The target is a BON domain protein from Planctomycetaceae.

Target sequence: MQKLQEPTLPNDFINRRIESSIHQIGYPQLKTIRCESNGSTLILRGELPSYYQMQLALKIAVKEPWIDQIDNHIRIVPNNLDQHPVY

Starting binder sequence: SPSEKDVERIKKKIIEKAKEIKKLGMPEVKPMTMGLLKDVDALETNEEKFERLVEFFEFLEELKKKQIKFLMKKAMN

Backbone model:
Amino acid sequence: MQKLQEPTLPNDFINRRIESSIHQIGYPQLKTIRCESNGSTLILRGELPSYYQMQLALKIAVKEPWIDQIDNHIRIVPNNLDQHPVY
Amino acid sequence: SPSEKDVERIKKKIIEKAKEIKKLGMPEVKPMTMGLLKDVDALETNEEKFERLVEFFEFLEELKKKQIKFLMKKAMN
């Protein structure tokens, strides 16, 4: 757990909301996804085993009305325990 | 109700949109799209196929809009 003061800026609140929505999709690897922002640009970081899971994360991010740009830094790192097809 | 031709038409639009987004600097959209098309082929009805394809096309349109804004903002700096 990151030690945080309570968020006082709209960007930090939005980042935590996007993260929470992504983490709740139900794939364990999606819980590695972290959101940062610079103005209206959302930066996504983390590692996922498939492009299918990357799509799920991006679907959350593109629907946020407060985010004008996405800078995707998520890496695809396949693993042997992924129960979903590579897509 | 959507026809097989309606399904094929939107698939072509998706492929074209994915190529545009790849050129805008998000190449991961190509394997995303190939996987989506494979999943769609497993659906039973044209109605199910069309609905999933429209949802994905709308996702690509939103993604393209954000990639264009990002590149324009970066070019101004």

The structures and changes in binding described here were all computed with a prediction model, not measured in the lab.

## Mutant 1: F59H

In the starting design, Phe59 on the binder's third helix lay against Gln55, Leu58 and Lys59 of a target helix. Changing it to histidine made the design far less likely to bind, by the model, and no reliable pose emerged. Histidine keeps a ring but is much more polar, so it was probably a poor partner for the target's leucine and the hydrocarbon stretches of its neighbors.

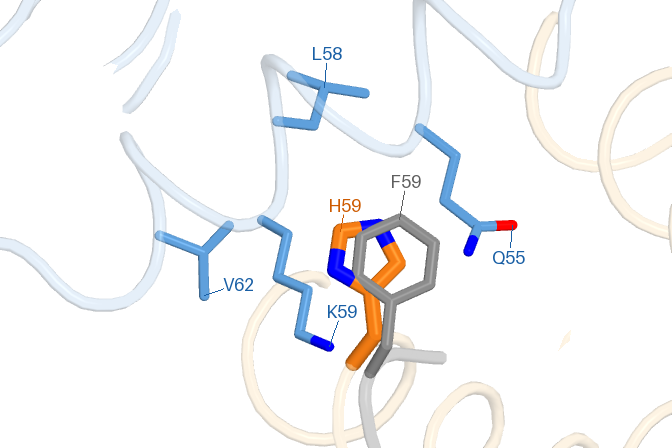
F59H, with the old side chain in gray, the new one in orange, and target residues Gln55, Leu58, Lys59 and Val62 in blue. These views use one predicted model apiece and draw its polar contacts as dashes; the text follows the consensus of the predictions, so the two can differ.

## Mutant 2: Q67N

The binder's Gln67, also on helix 3, only grazed the target's Ile70. With the shorter asparagine, the design ranked about the same.

Asn67 brushed the target's Asp68 instead, and the pose shifted. The binder's Lys66 lost its hold, while its Ile68 picked up the target's Val62 and Gln69 and its Asp39 hydrogen-bonded to the backbone of target Tyr52. The gains and losses may have canceled out.

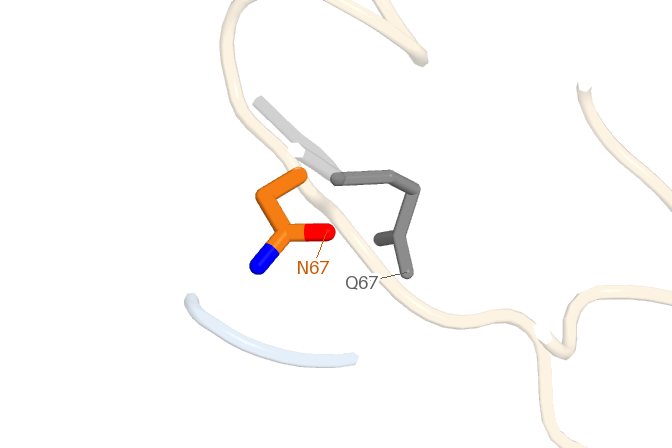
Q67N in the superimposed binders, with no target residue near enough to draw.

## Mutant 3: E55Y

Glu55 on binder helix 3 formed a salt bridge with the target's Lys59. The tyrosine mutant ranked worse, and the model could not place it with confidence. A bulky, neutral ring cannot supply that charge pairing, which may explain the drop.

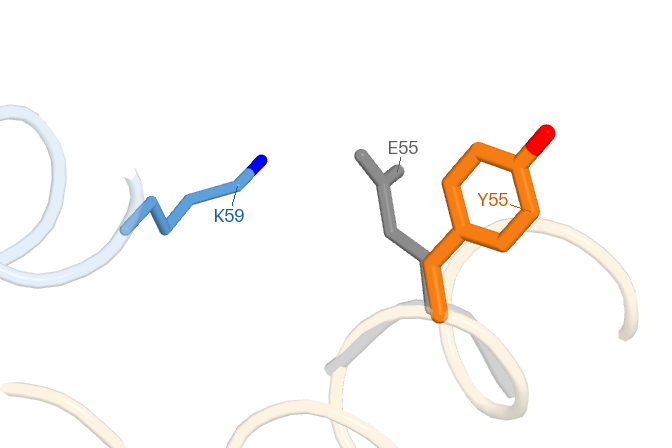
E55Y laid onto the earlier pose, beside target Lys59.

## Mutant 4: F59L

This mutation put leucine in place of the binder's Phe59, which covered the target's Gln55, Leu58 and Lys59. The ranking hardly moved, and the starting design remained the running best.

Leu59 kept those partners and also reached the target's Val62. Set beside the histidine result, this suggests that the position needs a nonpolar side chain, though not necessarily an aromatic one.

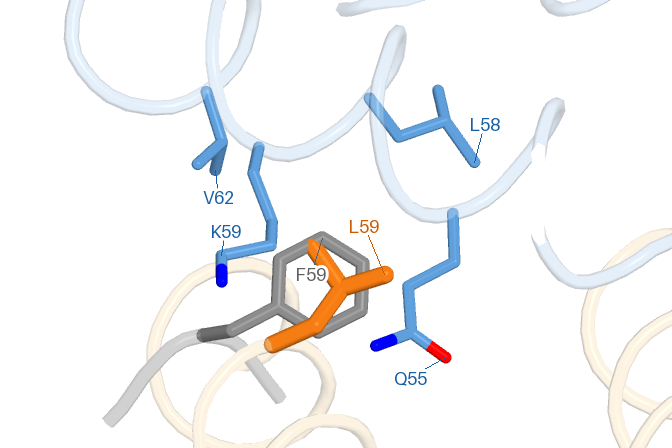
F59L among target residues Gln55, Leu58, Lys59 and Val62.

## Mutant 5: E62I

Glu62, a turn further along binder helix 3, rested against the target's Val62. With isoleucine there, the model judged binding less likely and offered no dependable pose. Isoleucine looks like a natural match for valine, so the contacts do not explain this result.

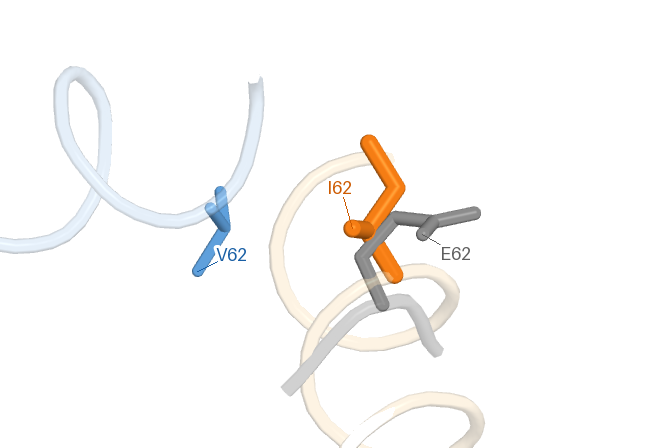
E62I next to target Val62.

## Mutant 6: G35A

Gly35 on binder helix 2 made only glancing contact with the target's Tyr87. Replacing it with alanine left the ranking essentially unchanged. The new methyl group met the target's Tyr51, while the binder's Lys66 lost touch with target Ile70. There seemed to be room for a small side chain, but little to gain from it.

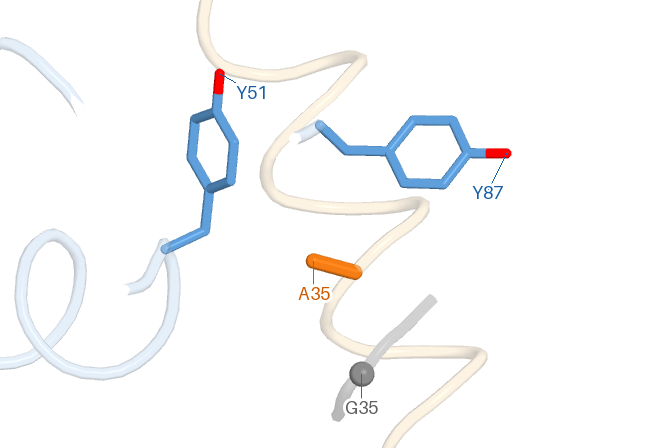
G35A with target Tyr51 and Tyr87.

## Mutant 7: F70H

Toward the end of helix 3, the binder's Phe70 lay on the target's Gln69 and Asp71. A histidine here was about as likely to bind, by the model.

His70 stayed against Gln69 and hydrogen-bonded to it, though it no longer packed on Asp71. The same swap had been costly at binder position 59. The more polar surroundings here probably made the difference.

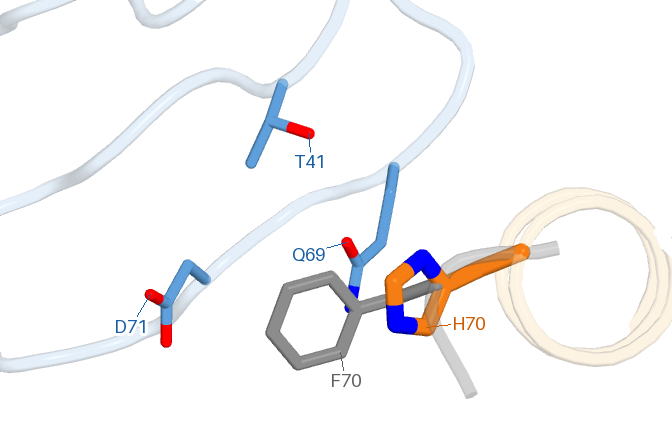
F70H near target Thr41, Gln69 and Asp71.

## Mutant 8: P31L

Pro31 on binder helix 2 sat against the target's Tyr51. Substituting leucine produced a design that ranked worse and had no trustworthy pose. Leucine reaches further than the compact proline ring and may have crowded the tyrosine, though without a structure that is a guess.

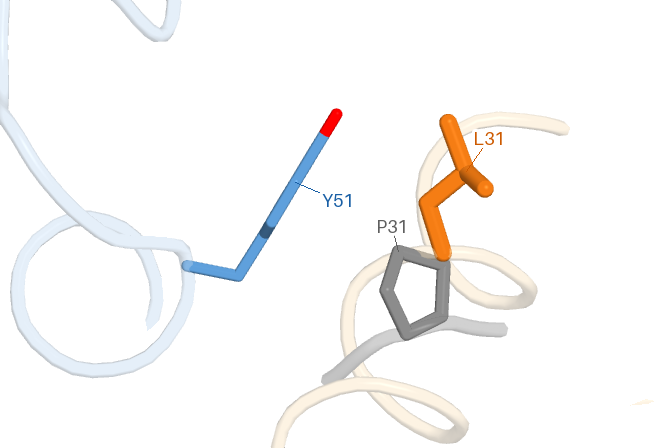
P31L beside target Tyr51.

## Mutant 9: A18M

Ala18 belonged to the binder's first helix and had no consistent contact with the target. With methionine in its place, the design ranked far better and became the running best.

Met18 made no lasting contact either, but the interface changed. The backbone of the binder's Glu55 gained a hydrogen bond to the target's Gln55. Meanwhile, binder Met32 let go of target Tyr51 and Gln55, and binder Lys66 left target Ile70. These changes do not account for so large a gain. One possibility is that the longer side chain adjusted how the binder's own helices packed together.

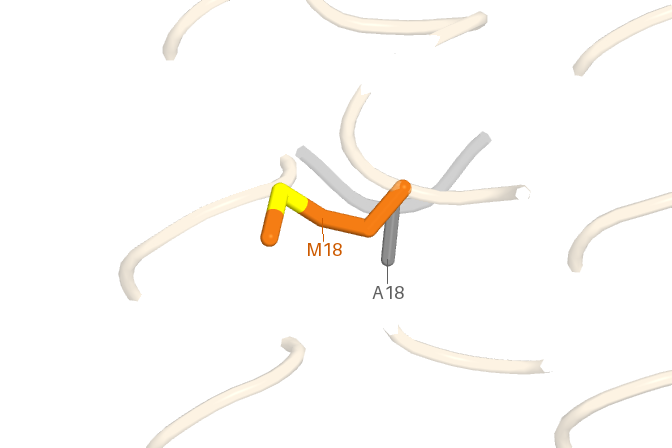
A18M, with no target residue close enough to show.

## Mutant 10: E55H

In the running best, now carrying A18M, the binder's Glu55 lay against the target's Tyr52 and hydrogen-bonded to it, while its backbone bonded to target Gln55. Histidine at this position ranked far worse.

His55 merely skimmed the target's Tyr52, Gln55 and Lys59. A new salt bridge from binder Glu58 to target Lys59 did not make up for it. Like tyrosine earlier, the ring apparently could not stand in for a flexible, negatively charged side chain.

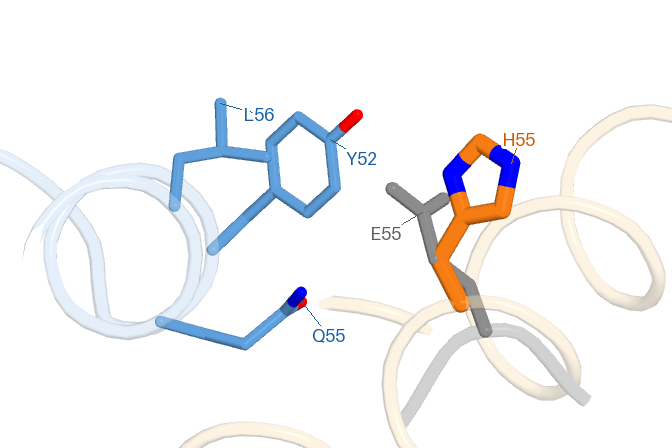
E55H with target Tyr52, Gln55 and Leu56.

## Mutant 11: E55D

Aspartate kept the charge of the binder's Glu55 but shortened the side chain that reached the target's Tyr52. By the model, this mutant was less likely to bind than the running best.

Asp55 made only faint contact with target Tyr52 and Gln55, and the hydrogen bonds were gone. Charge alone was evidently not enough. Taken together, the substitutions here suggest that glutamate's length mattered along with its acidic tip.

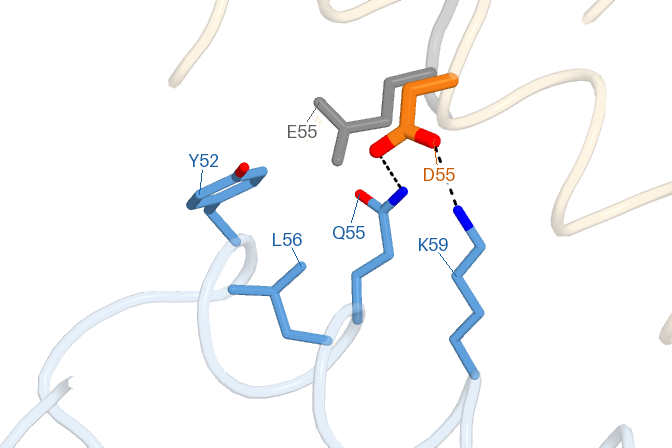
E55D near target Tyr52, Gln55, Leu56 and Lys59.

## Mutant 12: F56K

Next door on helix 3, the binder's Phe56 leaned on the target's Gln55. Exchanging it for lysine gave a far worse ranking.

Lys56 did hydrogen-bond to Gln55, but binder helix 2 lost ground. Its Leu36 came away from the target's Tyr51 and Tyr52, and its Asp39 lost a hydrogen bond to the Tyr51 backbone. The phenyl ring may have been supporting the neighboring helix as well as touching the target, a job poorly suited to a charged side chain.

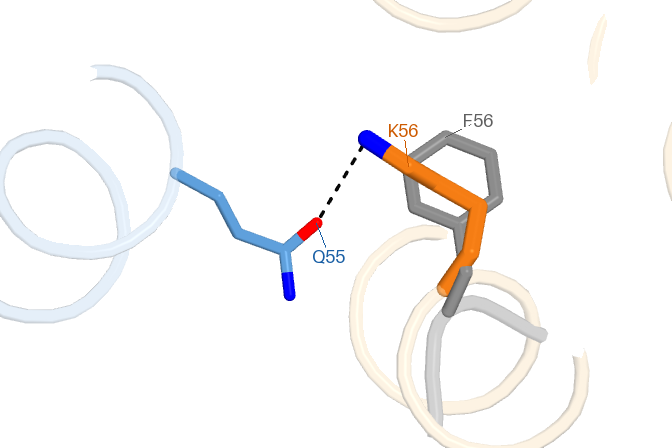
F56K in the superimposed binders, with target Gln55.

## Mutant 13: K73G

Near the binder's C-terminus, Lys73 packed against the target's Asp68 and formed a salt bridge with it. Cutting it back to glycine left the design far less likely to bind, according to the model.

Gly73 had no stable contact, and the pose shifted. Even distant contacts went, including binder Leu36 with target Tyr51 and binder Glu55 with target Tyr52. The salt bridge may have pinned one end of the interface, although glycine could also have loosened the helix itself.

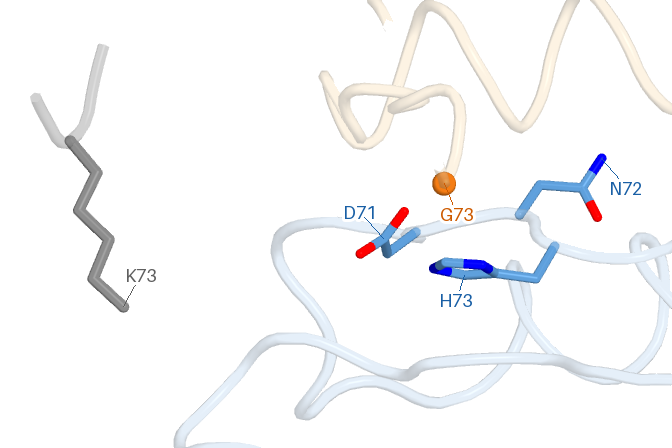
K73G in the superimposed binders, with target Asp71, Asn72 and His73.

## Mutant 14: M32N

From helix 2, the binder's Met32 nestled against the target's Met54 and Leu58. The asparagine mutant ranked far worse, and its pose was too uncertain to interpret. A short, polar amide probably could not cover this greasy patch as the long, flexible methionine had.

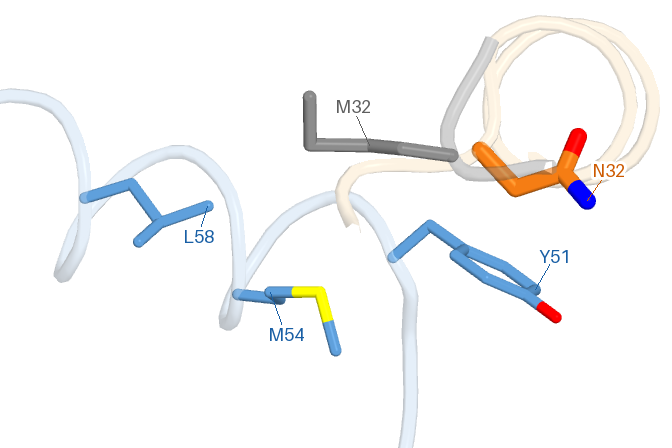
M32N with target Tyr51, Met54 and Leu58.

## Mutant 15: P31T

In the running best, the binder's Pro31 had only a light touch on the target's Tyr51. Threonine in its place ranked better, and P31T was carried forward alongside A18M.

Thr31 settled against Tyr51, and the neighboring binder Met32 regained the target's Tyr51 and Gln55. Since leucine had fared worse, simply removing proline was probably not the explanation. A compact side chain may fit best beside this ring, though leucine was tried before A18M was present.

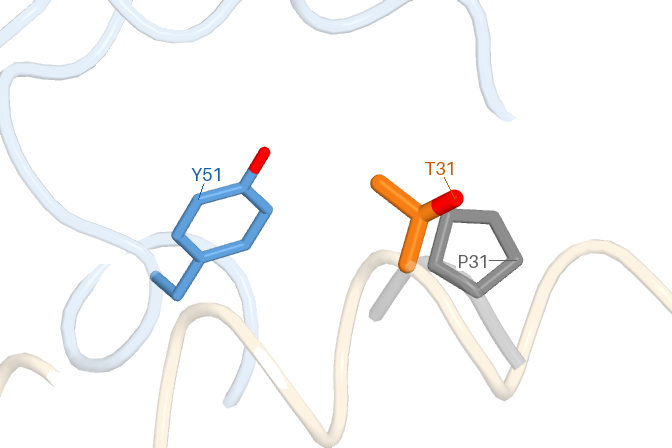
P31T beside target Tyr51.

## Mutant 16: D39E

Further along helix 2, the binder's Asp39 hydrogen-bonded to the backbone of the target's Tyr51. Lengthening it to glutamate made binding more likely, by the model, and the running best became A18M/P31T/D39E.

Glu39 bonded to the backbones of both Tyr51 and Tyr52 and packed against the target's Ser50 and Tyr51. Those tyrosines begin a target helix, where backbone NH groups lack partners and welcome a negative charge. The extra methylene probably let the carboxylate cap that helix more fully.

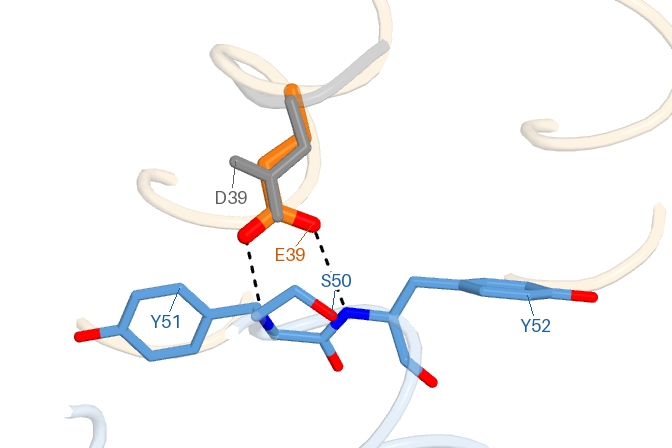
D39E with target Ser50, Tyr51 and Tyr52.

## Mutant 17: A42W

Ala42, at the end of binder helix 2, made no regular contact with the target. A tryptophan there ranked about level with the running best and was not kept. Trp42 reached Pro85 in the target's tail. Aromatic rings often pack well on proline, but this peripheral contact seemed to add little.

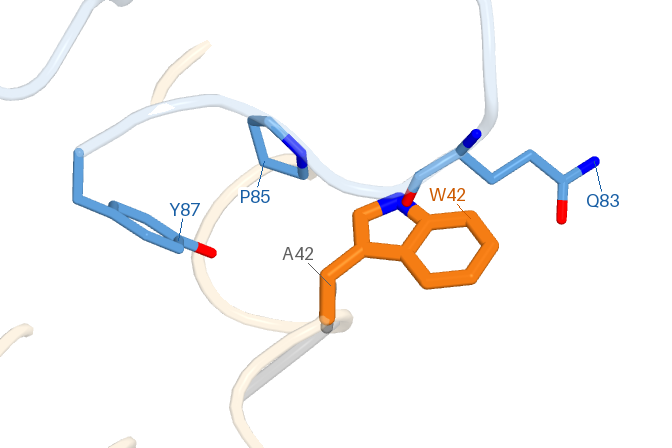
A42W near target Gln83, Pro85 and Tyr87.

## Mutant 18: K66I

The binder's Lys66 on helix 3 hydrogen-bonded to the backbones of the target's Val62, Glu64 and Ile67, and packed against Val62 and Ile67. Swapping it for isoleucine left the predicted likelihood of binding much the same, so lysine stayed.

Ile66 retained only the Val62 contact, and binder Met32 slipped off target Gln55. The lysine's hydrogen bonds may have been worth less than they looked, since a charged group must shed water to form them.

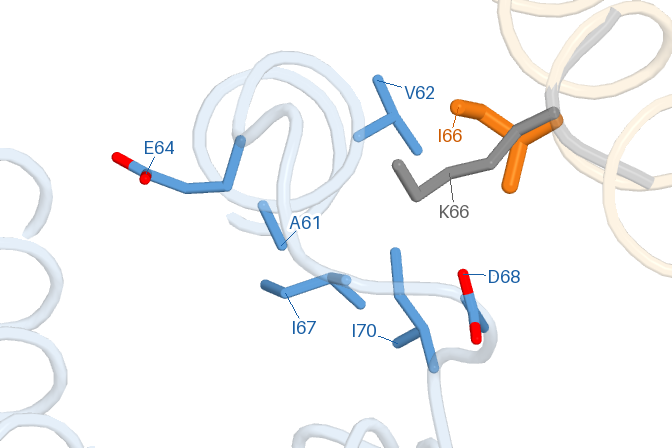
K66I among target Ala61, Val62, Glu64, Ile67, Asp68 and Ile70.

## Mutant 19: L43F

Leu43, in the binder loop after helix 2, had no persistent contact with the target. The phenylalanine mutant ranked neither better nor worse to any clear degree. Phe43 did not engage the target either, which probably explains why the swap mattered so little.

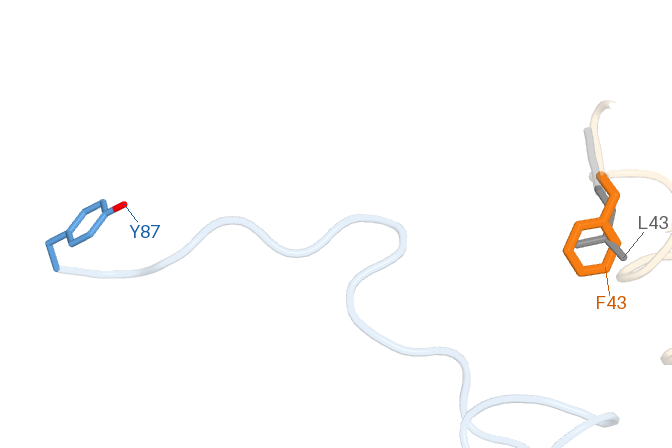
L43F with target Tyr87.

## What the predictions favor

The best design overall was A18M/P31T/D39E, which ranked far better than the start and had a confidently predicted interface.

Final binder sequence: SPSEKDVERIKKKIIEKMKEIKKLGMPEVKTMTMGLLKEVDALETNEEKFERLVEFFEFLEELKKKQIKFLMKKAMN

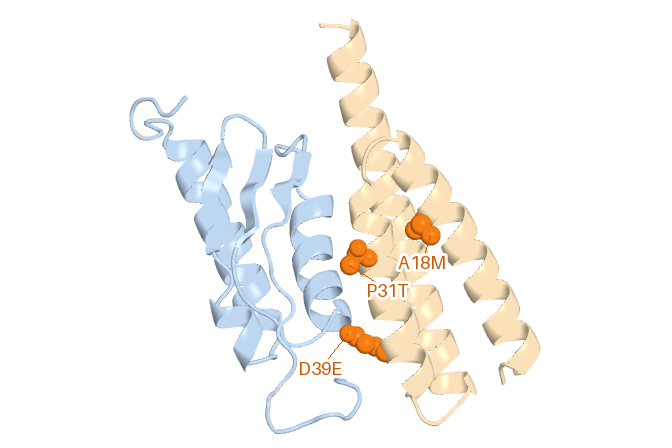
The final complex, with the target in pale blue, the binder in pale orange and the mutated side chains as orange spheres.

The predictions favor a binder that covers the target helix from Tyr51 to Val62 with nonpolar side chains. Binder Met32 and Phe59 met the patch around target Met54 and Leu58, while Phe56 lay on target Gln55 and Leu36 on the paired tyrosines. Leucine could substitute at position 59, but the polar or charged replacements tried at 32, 56 and 59 all ranked far worse.

Around the target's Tyr51 and Tyr52, the model preferred glutamate to aspartate at binder positions 39 and 55, where it reached the exposed backbone and Tyr52 respectively. Compact threonine suited position 31. At the other end, the predictions favor keeping binder Lys73 opposite target Asp68. They also favor methionine at binder position 18, which brought the largest gain without any steady target contact.

Binder positions 35, 42, 43, 66, 67 and 70 tolerated the changes tried but gained nothing clear from them. Besides polar groups in the nonpolar patch, the substitutions to avoid on these predictions are leucine at 31, a ring or a shorter acid at 55, isoleucine at 62 and glycine at 73.